Shaping a nanobody against a YlxR family protein

A leucine lies on a strand of the target, a YlxR family protein from Mycoplasmatota, and three side chains of the starting nanobody gather around it. Nearby are a glutamine, a short helix and loops bearing aspartates and a lysine. Every structure and outcome here is a computed prediction, and none comes from a binding assay.

Target sequence: MMKIENSITRKCVYTNQILPIDSLLRINKDKNNIIKVDWNLQLKGRGAYLIKDKNIILQALSKKIINKAFRMNVDKTIYNEIIKEVENYGW

Starting nanobody: QVQLVESGGGLVRPGGSLRLSCAASGSSLRIIIGGWYRQAPGKQRELVARITSDGSTDYADSVKGRFTISRDNAKNAVYLQMNSLKPEDTAVYYCNALIWIARVKWYWGQGTQVTVSS

A model of the two together, with the target as the first chain:
Amino acid sequence: MMKIENSITRKCVYTNQILPIDSLLRINKDKNNIIKVDWNLQLKGRGAYLIKDKNIILQALSKKIINKAFRMNVDKTIYNEIIKEVENYGW
Amino acid sequence: QVQLVESGGGLVRPGGSLRLSCAASGSSLRIIIGGWYRQAPGKQRELVARITSDGSTDYADSVKGRFTISRDNAKNAVYLQMNSLKPEDTAVYYCNALIWIARVKWYWGQGTQVTVSS
């Protein structure tokens, strides 16, 4: 029987895979509905998680995954900012 | 269809070294997370090492400093370099990988025996 990891896990909102949190990218929505990428897991708010893989993240964003995750209409400028940030991460 | 093909196991004396290889067969696939687990007789399968697509690694405490996981994305392969082997490293070693092809799914290899014995 495979041993389950003892780390904190979350579900990727795009693929539904359950992974250790250090294998995931967190997108945060704070109390003022401000949406930002939470690279260091430091922001306070509601989190949505994606597998920390450039291509999976960009595909999920192209399908407006953040709208689904937070049940709101997220402006295109916010998506563009997040896409740029993901593209510039040191992959 | 994806298969994980493992190689490199065998019999080695204490203090010796082995290199395990795991290659994903198939076209247009991408390894997201690669890893090695092991299972000794009468024990639960345990994580040995894991490597993510950004190159981050994680090791079981019992193998830190002795084992090194690496990957070759061009060959769709994951490797485990095992140095300073001990009898307690005796186990069947399994490759485990999260792979994106049409969808994202976990795959397991068949296992390769590593025996460390005088």

Residues are numbered sequentially along each chain, without an antibody numbering scheme. Each variant is compared with the template, the best design up to that point.

1. Problem: The binder's Leu98, in CDR3, rests against the target's Gln17 and Leu19. Is L98I likely to make the binder stickier? Solution: No, it is likely less sticky. The variant has no reliable predicted placement on the target. Isoleucine is just as large and greasy as leucine, so the difference presumably lies in how its shape fits against the strand.

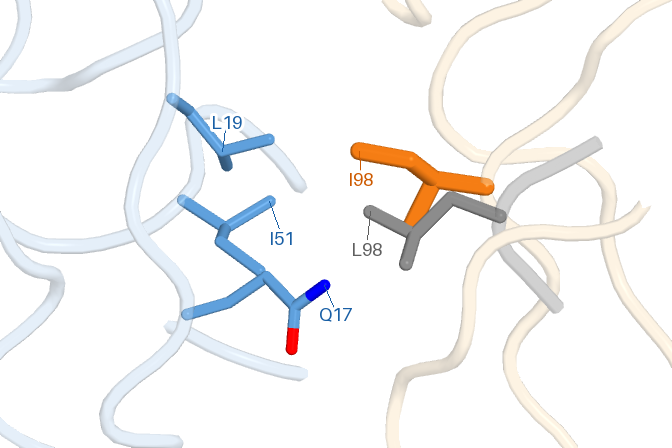
L98I beside the target's Gln17, Leu19 and Ile51, with the old side chain gray, the new one orange and target residues blue. Only one of the repeated predictions is pictured each time, with dashes for its possible hydrogen bonds; the discussion ignores those that don't recur across predictions.

2. Problem: The binder's Ile33, in CDR1, also leans on the target's Leu19. How does I33T fare against the template? Solution: It is predicted to fare worse, and its position on the target is uncertain. Threonine keeps the branch but is shorter and carries a hydroxyl, which probably makes it a poorer partner for a hydrocarbon side chain.

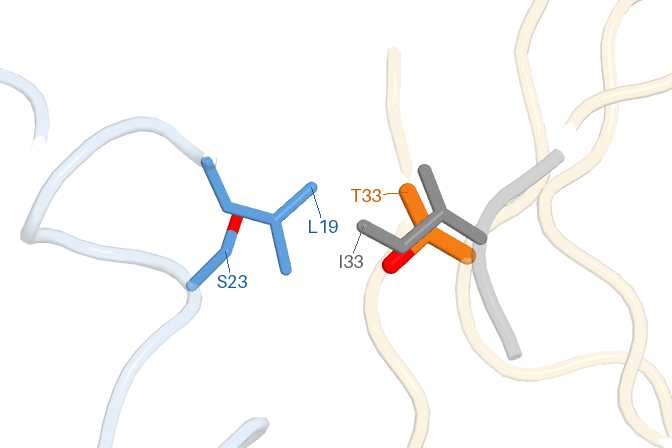
I33T with the target's Leu19 and Ser23.

3. Problem: The binder's Trp100, in CDR3, lies across Asn55, Ile56 and Gln59 of a target helix. Would W100R be preferred over the template? Solution: No, the template is expected to bind better. No convincing arrangement of the complex emerges. Arginine is long, but a flexible charged chain may be unable to cover Ile56 as a broad ring does.

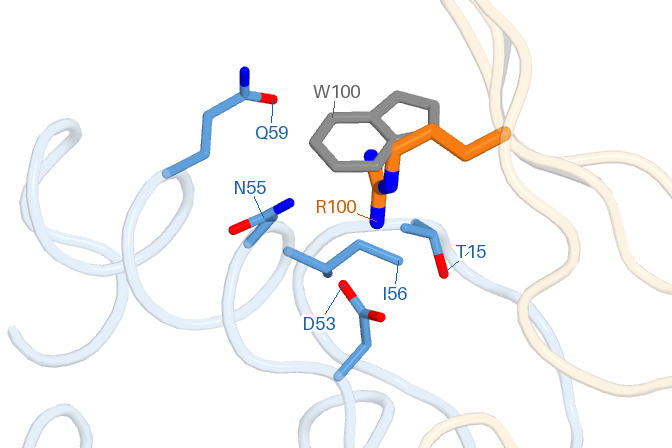
W100R, overlaid on the earlier design's pose, near the target's Asn55, Ile56 and Gln59.

4. Problem: The binder's Trp106, in CDR3, hydrogen-bonds to the target's Gln17 and touches Leu19. Does W106H help, hurt or make no difference? Solution: It is predicted to hurt, leaving the docking in doubt. Histidine can still donate a hydrogen bond, but its smaller ring plausibly gives up tryptophan's contacts without supplying anything in return.

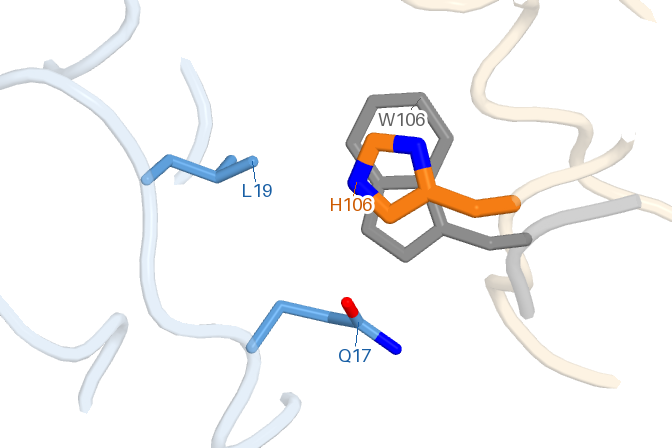
W106H with the target's Gln17 and Leu19.

5. Problem: The binder's Ser53, in CDR2, hydrogen-bonds to the target's Asp53, which happens to share its number. How does S53D change binding? Solution: It erodes predicted binding, and the variant finds no dependable placement. The likely reason is that a hydroxyl can donate a hydrogen bond to the target's carboxylate, whereas a second carboxylate repels it.

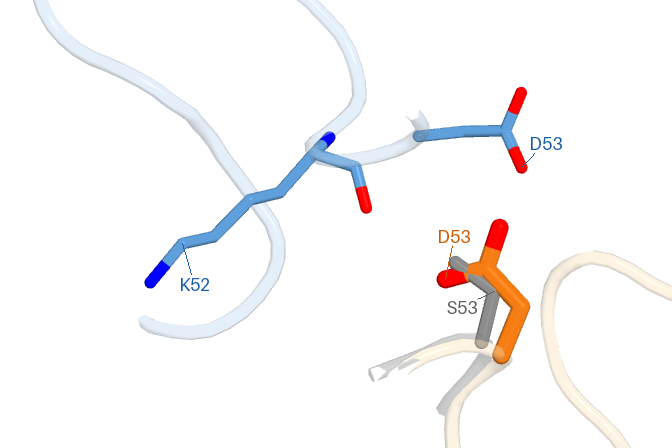
S53D, overlaid on the earlier design's pose, near the target's Lys52 and Asp53.

6. Problem: Return to the binder's Trp106, which meets the target's Gln17 and Leu19. Is W106L likely to make the binder stickier? Solution: No, likely less sticky, with no trustworthy picture of the complex. Leucine cannot make the hydrogen bond to Gln17, and hydrophobic character alone seems insufficient here.

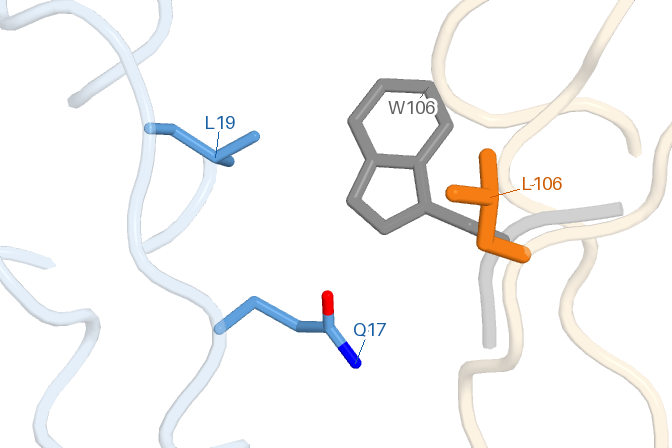
W106L with the target's Gln17 and Leu19.

7. Problem: The binder's Trp106 still has its bond to the target's Gln17 and its contact with Leu19. How does W106E fare? Solution: It is predicted to fare better, and becomes the template. Glu106 gives up both contacts and settles against the target's Met1. Its negative charge, which histidine and leucine lack, may suit the positive amino group at the start of the target chain, though the contact itself does not establish this.

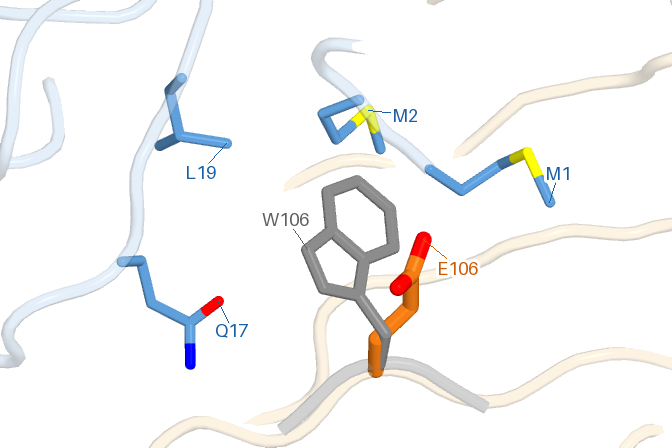
W106E with the target's Met1, Met2, Gln17 and Leu19.

8. Problem: The binder's Ala102, in CDR3, makes no lasting contact with the target. Would A102G be preferred over the template? Solution: Yes, it is expected to bind better, so the template now carries W106E/A102G. Gly102 has no steady partner either. The binder's Trp100 loses touch with the target's Gln59, and its Val104 loses a backbone hydrogen bond to Gln17. The contacts do not explain the gain; perhaps glycine lets the loop turn more comfortably.

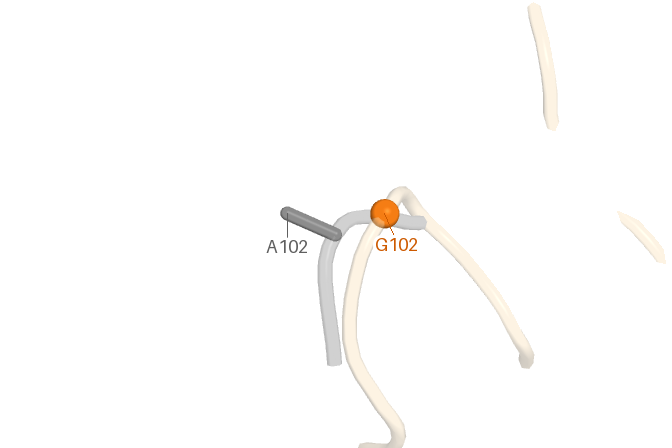
A102G, with no target residue close enough to be drawn.

9. Problem: In this template, the binder's Leu98 touches only the target's Leu19. Does L98M help, hurt or make no difference? Solution: It is predicted to hurt badly, and the variant cannot be placed with confidence. Methionine is hydrophobic too, but its longer, more flexible chain may fit poorly where a compact one sits.

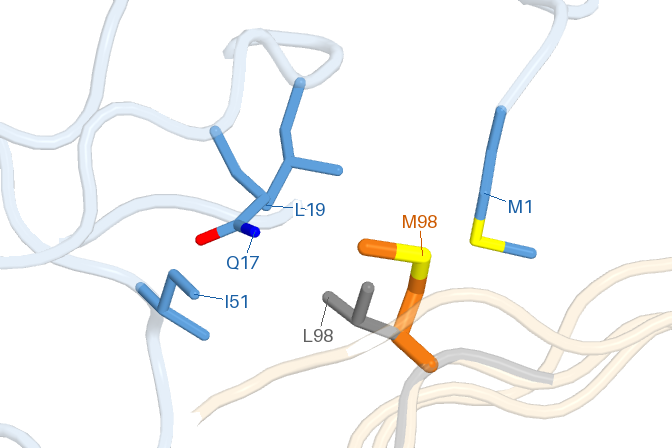
L98M, overlaid on the earlier design's pose, near the target's Gln17, Leu19 and Ile51.

10. Problem: The binder's Arg30, in CDR1, forms a salt bridge with the target's Asp53 and lies against Asn55. How does R30L change binding? Solution: It sharply erodes predicted binding, with no settled binding mode. Leucine offers neither charge nor hydrogen bonds to these polar residues, so the missing salt bridge is the likely cost.

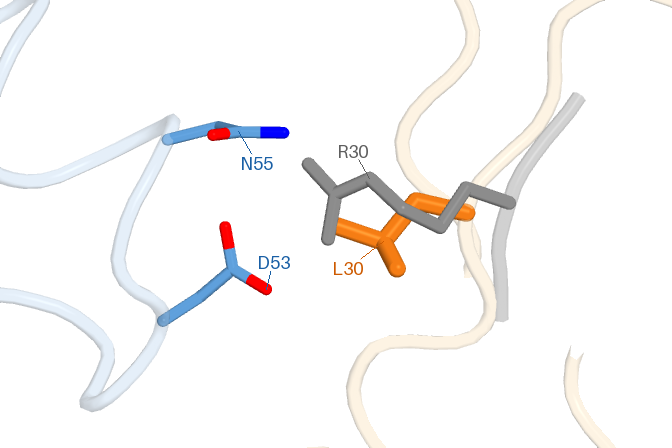
R30L, overlaid on the earlier design's pose, near the target's Asp53 and Asn55.

11. Problem: The binder's Arg50, in CDR2, rests on the target's Pro20 in this template. Is R50K likely to make the binder stickier? Solution: No, it is likely about unchanged, and the template keeps arginine. Lys50 forms a salt bridge with the target's Asp22, while the binder's Tyr37 loses contact with Met2. The gain and loss may cancel, and either positive side chain seems acceptable.

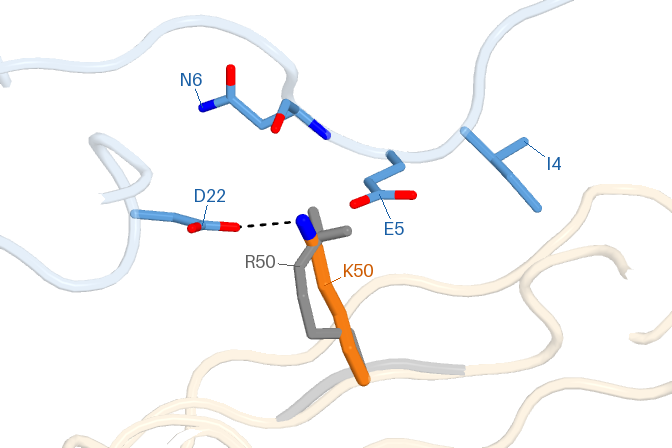
R50K, with the old binder overlaid on the new pose, near the target's Ile4, Glu5, Asn6 and Asp22.

12. Problem: The binder's Trp100 now touches only the target's Ile56. How does W100N fare? Solution: It is predicted to fare far worse, and no credible docking emerges. Asparagine, like arginine, substitutes a polar group for the large ring. That ring may shield Ile56, support the shape of CDR3, or both.

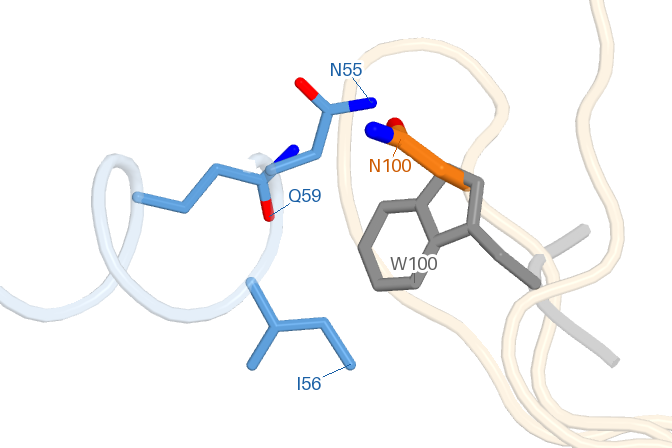
W100N with the target's Asn55, Ile56 and Gln59.

13. Problem: The binder's Glu106 only grazes the target's Met1 in this template. Would E106R be preferred? Solution: No, the template is expected to bind far better, and the variant's placement is unresolved. So faint a contact cannot explain so large a drop. Charge reversal is a plausible cause, consistent with glutamate doing better here than the neutral side chains tried.

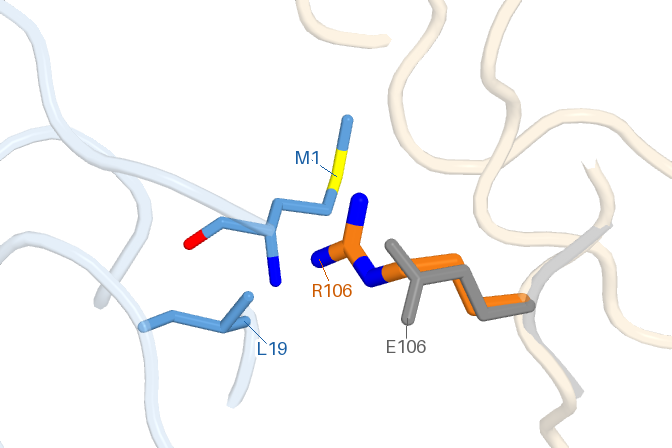
E106R, overlaid on the earlier design's pose, near the target's Met1 and Leu19.

14. Problem: The binder's Val104, in CDR3, nestles among the target's Thr15, Gln17 and Ile51. Does V104D help, hurt or make no difference? Solution: It is predicted to hurt badly, with no reliable model of the complex. Aspartate would have to shed water to sit against Ile51, and none of these three neighbors offers a compensating positive charge, which probably accounts for the loss.

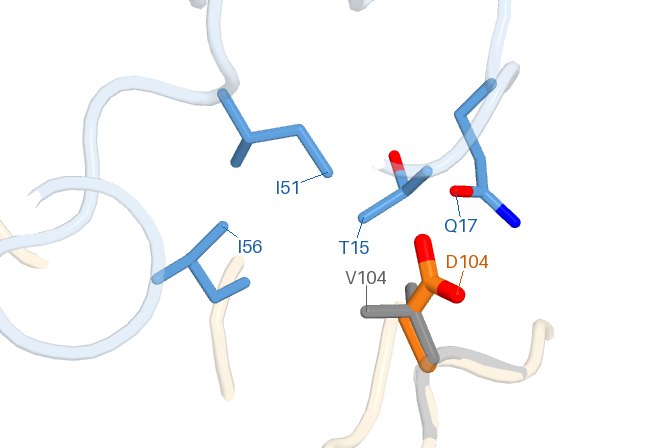
V104D, overlaid on the earlier design's pose, near the target's Thr15, Gln17, Ile51 and Ile56.

15. Problem: The binder's Asp58, in CDR2, sits close to the target's Asp22, another negative charge. How does D58N change binding? Solution: It boosts predicted binding, and the template becomes W106E/A102G/D58N. Asn58 hydrogen-bonds to Asp22, and the binder's Arg50 gains a hydrogen bond to the target's Ser23. An amide of nearly the same shape appears to turn repulsion into attraction.

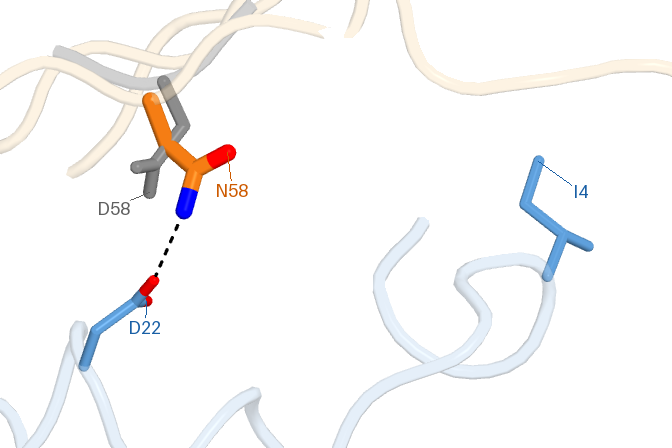
D58N with the target's Ile4 and Asp22.

16. Problem: The binder's Leu98 again contacts both Gln17 and Leu19 of the target. Is L98V likely to make the binder stickier? Solution: No, it is likely about the same, and leucine stays. Val98 only brushes Leu19, but the binder's Ile33 picks up the target's Ser23, and Val104 regains its backbone hydrogen bond to Gln17. These gains may offset the smaller side chain. Valine branches as isoleucine does, so branching alone cannot explain the L98I result, although the templates differ.

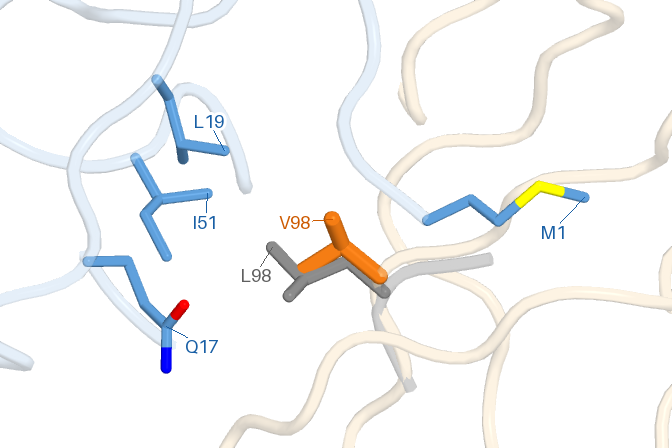
L98V with the target's Met1, Gln17, Leu19 and Ile51.

The best design overall carries W106E/A102G/D58N. It is predicted to bind far better than the starting nanobody, with moderate confidence in the modelled interface.

Final nanobody: QVQLVESGGGLVRPGGSLRLSCAASGSSLRIIIGGWYRQAPGKQRELVARITSDGSTNYADSVKGRFTISRDNAKNAVYLQMNSLKPEDTAVYYCNALIWIGRVKEYWGQGTQVTVSS

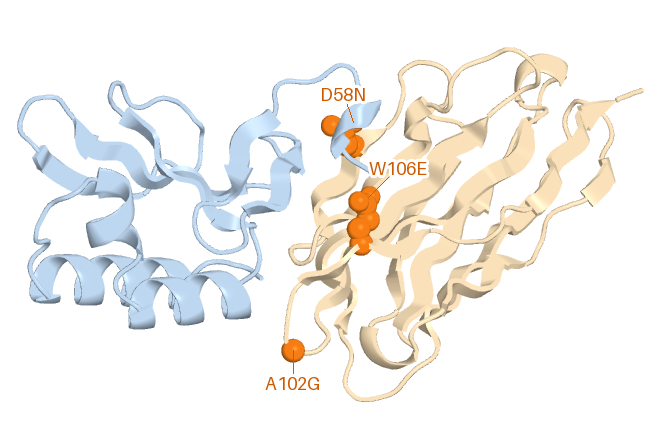
The final complex, with the target pale blue, the binder pale orange and side chains that differ from the start as orange spheres.

What does this target want from a binder? Around its Leu19, Gln17 and Ile51, the predictions favor compact hydrophobic side chains: Ile33, Leu98 and Val104 on the binder. Valine is tolerated at 98, but isoleucine and methionine there are disfavored, as are threonine at 33 and aspartate at 104. They also favor Trp100 over the polar replacements tried, even though it has no steady target contact in the final model.

At the target's Asp53 and Asp22, the predictions favor positive charges and hydrogen-bond donors. The binder's Arg30 and Ser53 serve the first, while Arg50 and Asn58 serve the second, with lysine about equal at 50. The binder's Asp54 pairs with the target's Lys52 and meets Tyr89 and Trp91, and framework residues Tyr37, Arg45 and Leu47 cover the target's Ile4 and Glu5, though none of these is varied.

Finally, the predictions favor glycine at binder position 102 and glutamate at 106, which in the final model hydrogen-bonds to the backbone of the target's Met1. They argue against arginine at 106, against leucine in place of Arg30, and against setting a carboxylate beside either of those target aspartates.